Designing a minibinder against an aphid DUF4806 protein

The target is a DUF4806 domain-containing protein from Macrosiphum euphorbiae, possibly just one domain of it: MVMETNQKVNCTLGDIFLSPAFIEQFPILNSDRFKLVEDRILNEPEYVPQLGSFIKTIGGTNLKNNVIRILSKLITNQYAITCSWTGRGKNIDTRLGDSGLMNSIKNVIKEIYSNSYTDSEFEKIVPDWLRHANTRFSRTK

The starting design is an 81-residue minibinder: PSEEEVEELLEEIKENLRRFFKARGYKTESVVEKIIEKYKEKYESGEISYEQLIAIYRFIASLVEDDEDVREYEEIEEEEQ

Modelled complex:
Amino acid sequence: MVMETNQKVNCTLGDIFLSPAFIEQFPILNSDRFKLVEDRILNEPEYVPQLGSFIKTIGGTNLKNNVIRILSKLITNQYAITCSWTGRGKNIDTRLGDSGLMNSIKNVIKEIYSNSYTDSEFEKIVPDWLRHANTRFSRTK
Amino acid sequence: PSEEEVEELLEEIKENLRRFFKARGYKTESVVEKIIEKYKEKYESGEISYEQLIAIYRFIASLVEDDEDVREYEEIEEEEQ
């Protein structure tokens, strides 16, 4: 099982990197790109495991760090300015709450941190990361 | 772009893939070489452009870099206590 799993992980990683179309989706830079990702999650059964495997490879030192690293690789700071968890707010054009993308991230984090994961903590981290997106964009040039 | 520029870009992608797999405990040089050969084949056939190779390079490099965004997040949290 472990040996077979390691071989599948290596093959899955190879498949991800052999797909330029998959790599080019990220980071998501606007709402049109977000909609394309969401459509693929909904309509392409093979895409969901690929996305999950990719998210799992990003890694981190703990739950919070891992979530922040994933968000930073998947969504630009500039686009994040127009995203919110609820979809409410001034100049918000994207609701992330209950999205396929957020569910994919949740599922990976639940798997890795099964003993400590709560929806409450995840749903605190993501809105907090979004709330400061403009400050991060201004500071990182 | 020249053939030399493409080979240099592919070699940089290769080195970053080695770092990526090594950091995750995989000793898979043959997998890295297979990936690079596929990128070269797709480029030579016209399936992917030079700009797409650059995009691939940038993304893979970001996977092995220190996370500036995580540092910024932590700094902002410290400022708010």
């Amino acid at each position: 099982m472990v040996m077979e799993t390691n071989q599948k992980v290596n093959c899955t990683l190879g498949d991800i990197f052999l797909s330029p179309a998959f790599i080019e989706q990220f980071p998501i830079l606007n709402s049109d790109r977000f909609k394309l990702v969401e459509d693929r999650i909904l309509n392409e059964p093979e895409y969901v495991p690929q996305l999950g495997s990719f998210i799992k490879t990003i890694g981190g030192t703990n739950l919070k760090n891992n979530v922040i690293r994933i968000l930073s690789k998947l969504i630009t700071n500039q686009y994040a300015i127009t995203c919110s968890w609820t979809g409410r707010g001034k100049n918000i054009d994207t609701r992330l709450g209950d999205s396929g993308l957020m569910n994919s991230i949740k599922n990976v984090i639940k798997e890795i941190y099964s003993n400590s994961y709560t929806d409450s903590e995840f749903e605190k981290i993501v809105p907090d990361w979004l709330r400061h997106a403009n400050t991060r964009f201004s500071r990182t040039k | 772009p020249s053939e030399e520029e493409v080979e240099e870009l592919l070699e940089e992608i290769k080195e970053n893939l080695r770092r990526f797999f090594k950091a995750r405990g995989y000793k898979t040089e043959s997998v890295v070489e297979k990936i690079i050969e596929k990128y070269k084949e797709k480029y030579e056939s016209g399936e992917i452009s030079y700009e797409q190779l650059i995009a691939i390079y940038r993304f893979i490099a970001s996977l092995v870099e220190d996370d500036e965004d995580v540092r910024e997040y932590e700094e902002i949290e410290e400022e708010e206590q």

All structures and changes in binding here are computed, and none has been confirmed by measurement.

The binder has four helices. The first three gather hydrophobic side chains around the target's Phe17, Leu18 and Pro20, with its acidic Glu24 nearby. The acidic fourth helix lies along the target's Ile68, Arg69, His132 and Arg139. Each step makes replacements in the binder and is compared with the current lead, initially this design.

What does Phe20Leu do in the first helix? Computed binding stays about level. Leucine meets the target's Phe17 as phenylalanine did, suggesting that this contact does not require an aromatic ring. The current lead is unchanged.

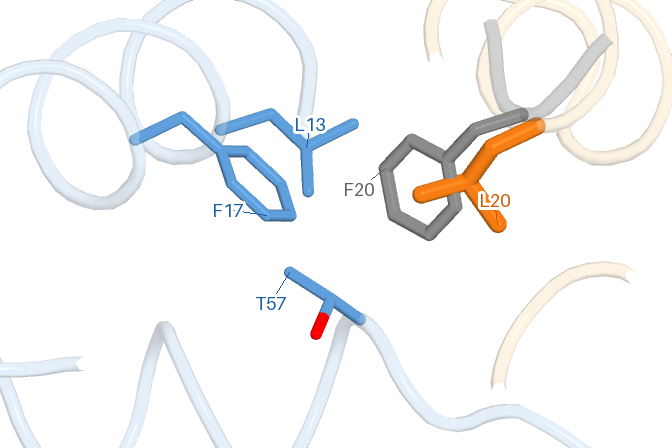
Phe20Leu near the target's Leu13, Phe17 and Thr57, with the old side chain gray, the new one orange and target residues blue. In every panel, a dashed line is a polar contact in that particular model; only those that persist from model to model count as bonds in the text.

How does Lys42Arg + Ile60Leu + Ile76Ser fare? It underperforms in silico and is dropped. Lys42 hydrogen-bonded to the backbone of the target's Leu18, while Ile60 touched its Phe17 and Ile76 its His132 and Thr135. Small, polar serine may give up useful packing, but the variant cannot be placed reliably and no replacement can be singled out.

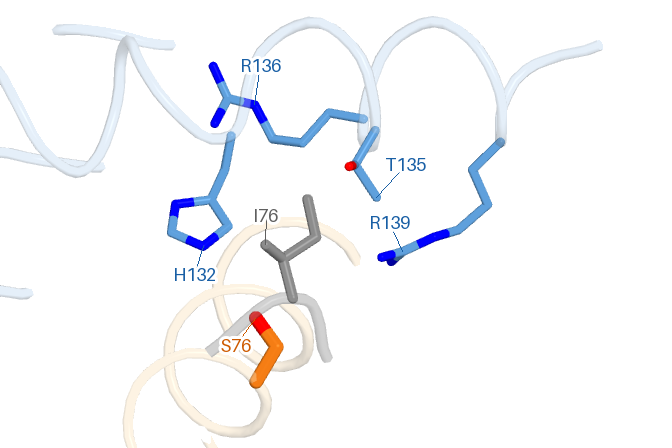
Ile76Ser with the target's His132, Thr135, Arg136 and Arg139.

And Gln52Asn, in the third helix? Computed binding hardly moves, so the current lead stays. The shorter amide has less contact with the target's Glu24 but keeps the hydrogen bond, which apparently suffices.

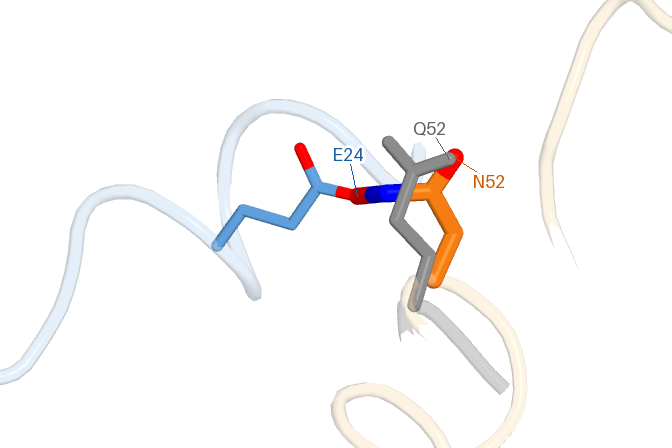
Gln52Asn beside the target's Glu24.

What follows from Lys38Arg + Asp67Ile + Glu75Val? The set is computed to be unfavorable and is discarded. Lys38 lay against the target's Leu18, Asp67 formed a salt bridge with its Arg69, and Glu75 grazed its Arg139. Removing acids near arginines could be costly, though without a dependable pose the cause remains open.

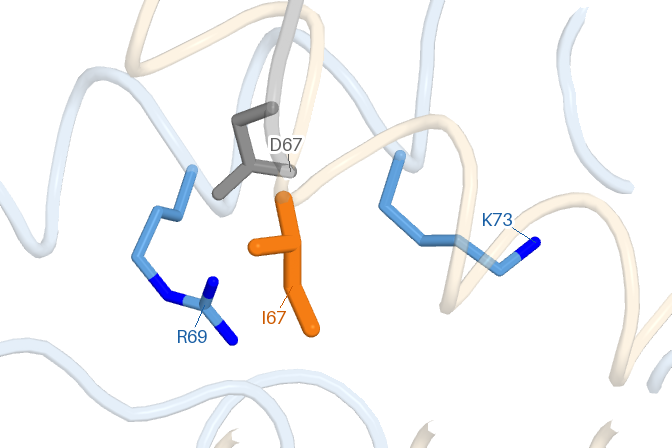
Asp67Ile with the target's Arg69 and Lys73.

What about Ile48Val, in the loop before the third helix? It performs much like the current lead in silico and is not adopted. Isoleucine reached the target's Pro20, whereas the shorter valine has no lasting partner, so that contact seems to contribute little.

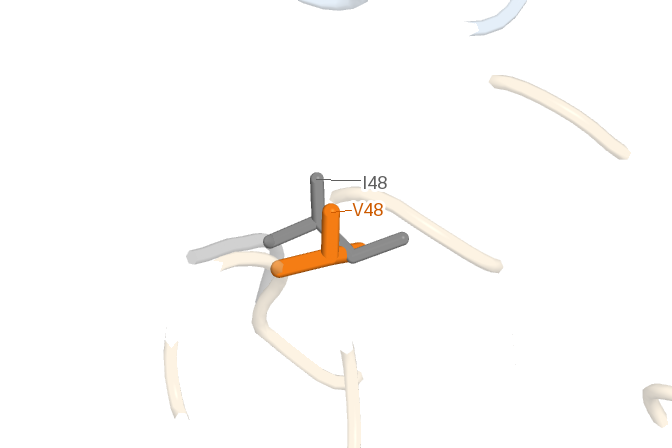
Ile48Val, with the old binder laid onto the new pose and no target residue close enough to draw.

Where does Phe59Lys take the third helix? Computed binding goes down sharply, and Phe59 stays. Its ring rested against the target's Ile23 and Phe54. The variant yields no trustworthy pose, but burying a charge against those hydrophobic side chains would plausibly be expensive.

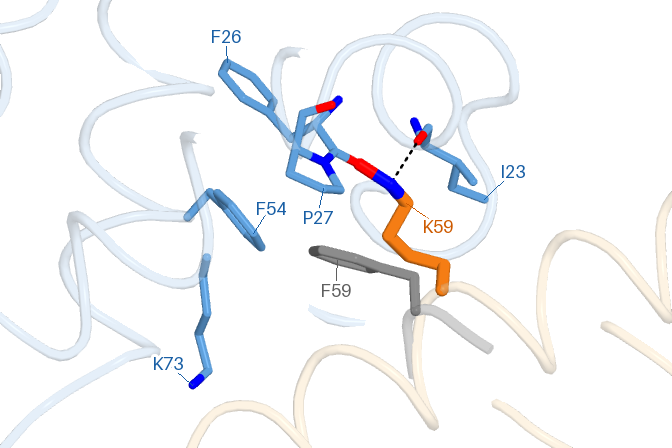
Phe59Lys with the target's Ile23, Phe26, Pro27, Phe54 and Lys73.

What happens with Gln52Lys? Computed binding goes up, making this the current lead. A salt bridge replaces glutamine's hydrogen bond to the target's Glu24, and the side chains stay in close contact. Since neutral asparagine made little difference here, the complementary charge is the likely advantage.

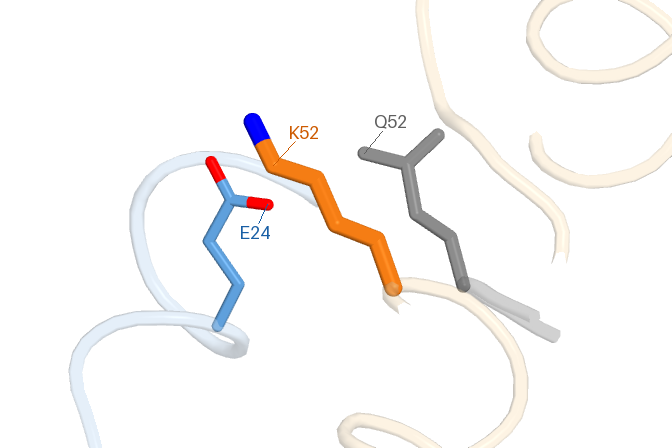
Gln52Lys beside the target's Glu24.

How does Ile56Val, one turn along, compare? It underperforms badly in silico and is set aside. Isoleucine touched the target's Pro20, Ile23 and Glu24, while valine, one carbon smaller, holds none of them steadily. With these binder neighbors, the shorter side chain probably leaves the patch uncovered.

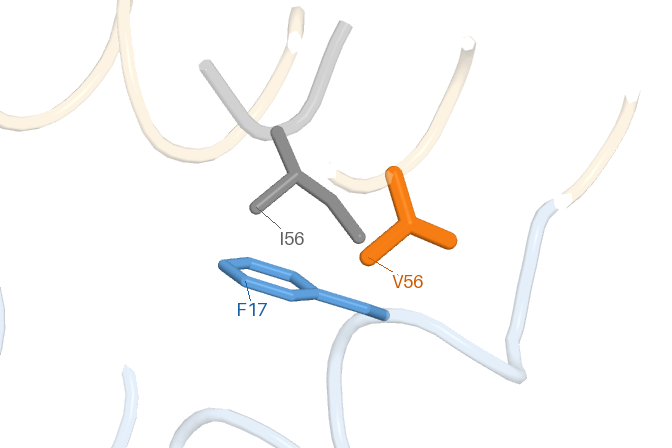
Ile56Val near the target's Phe17, with the old binder laid onto the new pose.

What, then, of Ile48Tyr + Ala55Ile + Ile56Val? This combination outperforms in silico and becomes the current lead. Positions 48 and 55 had no stable target contact in the preceding lead. Now the binder shifts: Tyr48 meets the target's Phe17, Ser19 and Pro20, Ile55 covers its Pro20, Ile23 and Glu24, and Val56 touches its Pro20. Ile55 seems to inherit Ile56's job, which could explain why valine is now tolerated, though the two larger side chains cannot be credited separately. The first helix meanwhile loses contacts with the target's Phe17.

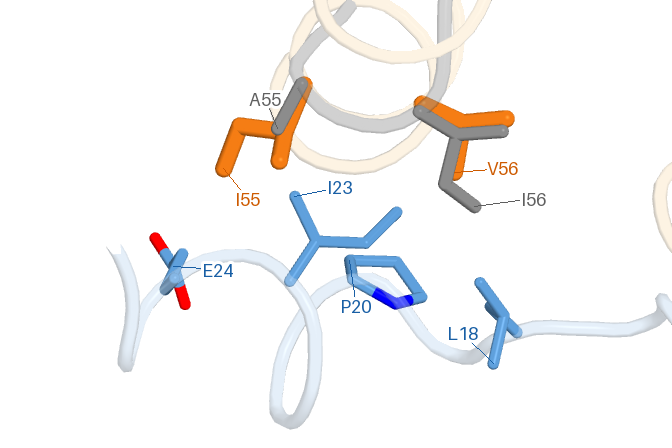
Ile56Val and Ala55Ile with the target's Leu18, Pro20, Ile23 and Glu24, the old binder laid onto the new pose.

What does Tyr39Leu do in the second helix? It is computed to be favorable and joins the current lead. Tyrosine touched the target's Phe17 and hydrogen-bonded to its Leu18 backbone, yet leucine makes no consistent contact, so local contacts do not explain the gain. A shift in pose may contribute, bringing the binder's Arg24 and Tyr26 to the target's Gly60.

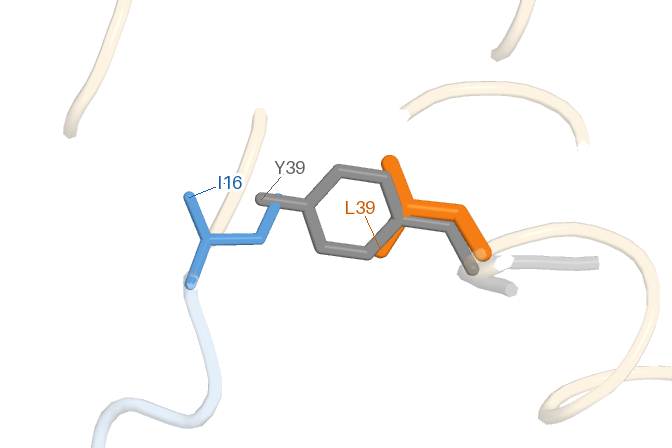
Tyr39Leu near the target's Ile16, with the old binder laid onto the new pose.

And Arg24Gln + Gly25Tyr + Ile55Arg? Computed binding goes down steeply, and the set is rejected. Arg24 hydrogen-bonded to the backbone of the target's Ile58 and touched its Gly59, Gly60 and Arg69; in a shifted pose, glutamine bonds to its Thr57 backbone instead. Position 25 stays out of steady contact. Arg55 trades isoleucine's packing against the target's Pro20 for a salt bridge with its Glu24. Lost packing at either 24 or 55 may be responsible.

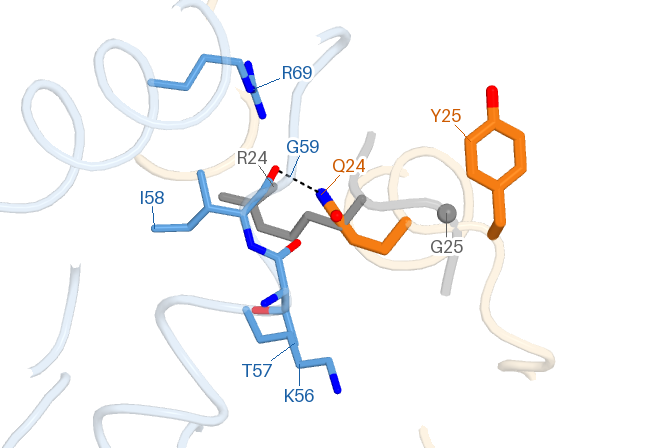
Arg24Gln and Gly25Tyr with the target's Thr57, Ile58, Gly59 and Arg69, the old binder laid onto the new pose.

How does Asp67Gln fare, in the loop before the fourth helix? It is computed to be roughly neutral, leaving the current lead in place. The pose shifts, and glutamine leans against the target's Arg69 where aspartate formed a salt bridge. That charge pair therefore looks dispensable.

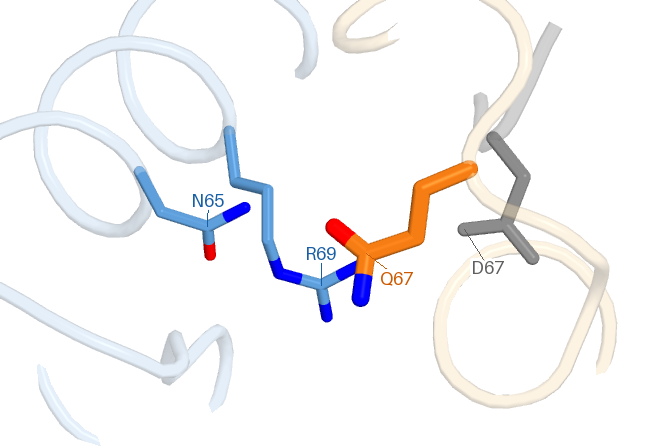
Asp67Gln with the target's Asn65 and Arg69.

What comes of Glu51Arg, in the third helix? It underperforms in silico and is not kept. Glutamate had no regular target partner, and arginine gains a salt bridge with the target's Glu24. However, the binder moves and loses hydrogen bonds from its Tyr26 and Asp69, which may outweigh the new pairing.

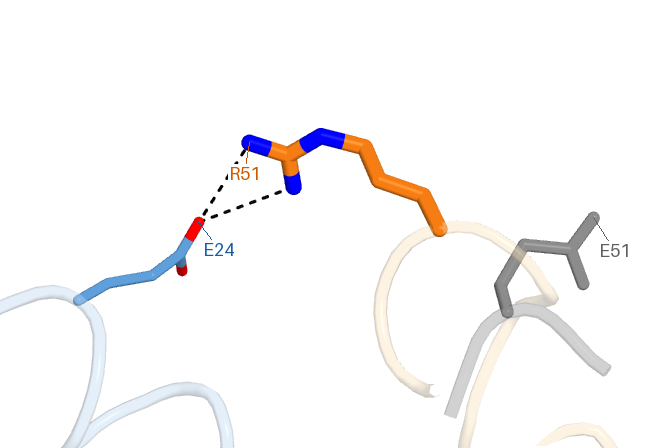
Glu51Arg beside the target's Glu24.

What about Lys14Arg, in the first helix? Computed binding is essentially unchanged, and Lys14 remains. Neither side chain engages the target steadily and the charge is conserved, so little effect would be expected.

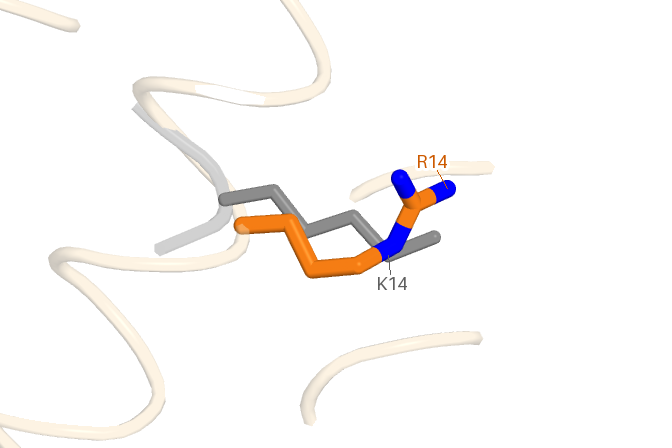
Lys14Arg, with no target residue close enough to draw.

Where does Ala23Val + Tyr26Gln + Glu77Leu lead? Computed binding goes up, and all three enter the current lead. Position 23 loses faint contact with the target's Thr61 and Arg69. Position 26 gives up a hydrogen bond to the target's Gly60 backbone and just brushes its Leu13. Leu77 forfeits a salt bridge with the target's Lys64 but removes a negative charge near its Asp128. That relief may help, as may a shift that returns the binder's Leu17 and Phe20 to the target's Phe17, but the contributions cannot be separated.

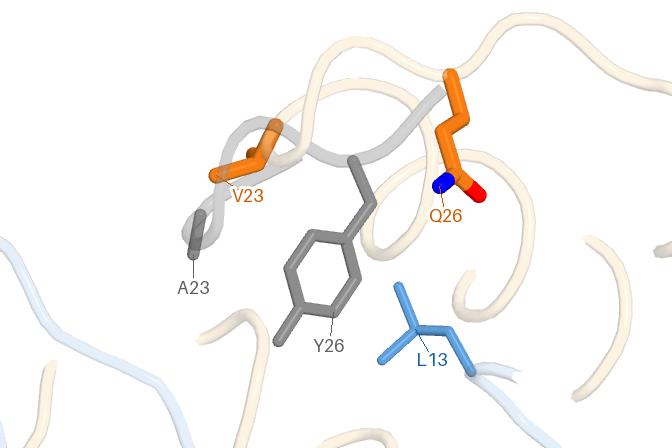
Tyr26Gln and Ala23Val near the target's Leu13, with the old binder laid onto the new pose.

How does Asp67Leu + Glu72Leu + Glu80Asn compare? It is computed to be strongly unfavorable and is dropped. Asp67, by now paired with the target's Lys73, and Glu72, paired with its Arg139, both lose their salt bridges. Leu67 only skims the target's Arg69, Leu72 lies against its Arg136 and Arg139, and Asn80 retains the hydrogen bond to its His132. Removing three acids from a basic surface probably hurts collectively, even though glutamine at 67 was tolerated earlier.

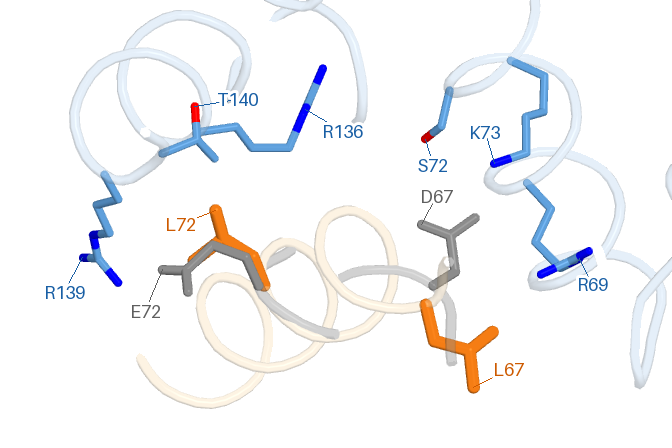
Glu72Leu and Asp67Leu with the target's Arg69, Lys73, Arg136 and Arg139.

What does Leu17Met do in the first helix? It underperforms by a wide margin in silico, so Leu17 stays. Leucine sat against the target's Phe17, whereas flexible methionine only grazes its Leu18, and the binder's Ile35 also loses hold of that ring. Earlier leads managed without Leu17's contact, so the cost may reflect wider disruption of this packing.

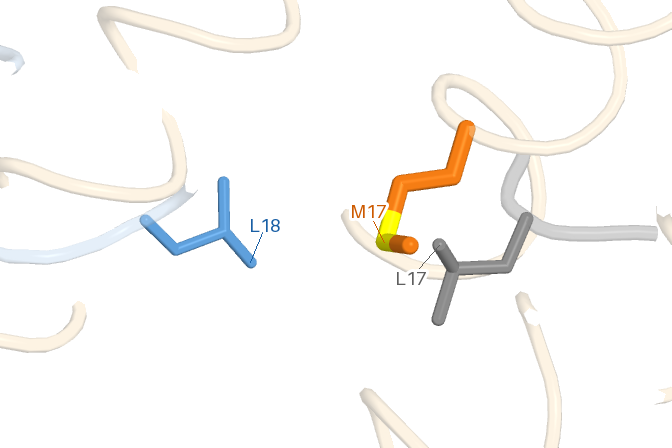
Leu17Met near the target's Leu18, with the old binder laid onto the new pose.

The best design overall carries Ala23Val + Tyr26Gln + Tyr39Leu + Ile48Tyr + Gln52Lys + Ala55Ile + Ile56Val + Glu77Leu. It far outperforms the starting design in silico, with a confidently predicted interface.

Its sequence is: PSEEEVEELLEEIKENLRRFFKVRGQKTESVVEKIIEKLKEKYESGEYSYEKLIIVYRFIASLVEDDEDVREYEEILEEEQ

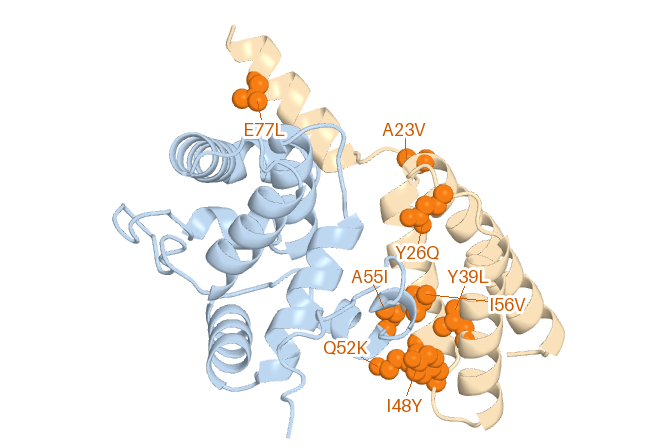
The final complex, with the target pale blue, the binder pale orange and side chains that differ from the start as orange spheres.

What does this target want from a binder? The predictions favor hydrophobic cover for its Phe17, Pro20, Ile23 and Phe54, supplied chiefly by the binder's Leu17, Phe20, Ile35, Ile55, Val56, Phe59, Ile60 and Leu63, with an isoleucine at 55 or 56. At the edges, the binder's Tyr48 and Arg24 hydrogen-bond to target backbone, and lysine at 52 suits the target's Glu24. Along the fourth helix, the favored design sets Val70, Tyr73 and Ile76 against the target's Ile68, Trp129 and His132, and keeps acids at 72 and 79 facing its Arg139.

The predictions argue against a positive charge at binder position 59, methionine at 17, shortening 56 without added bulk nearby, and stripping several acids from the side facing the target's basic residues. Nor do they reward every salt bridge: arginine at 51 or 55 reaches the target's Glu24, yet both designs lose computed binding.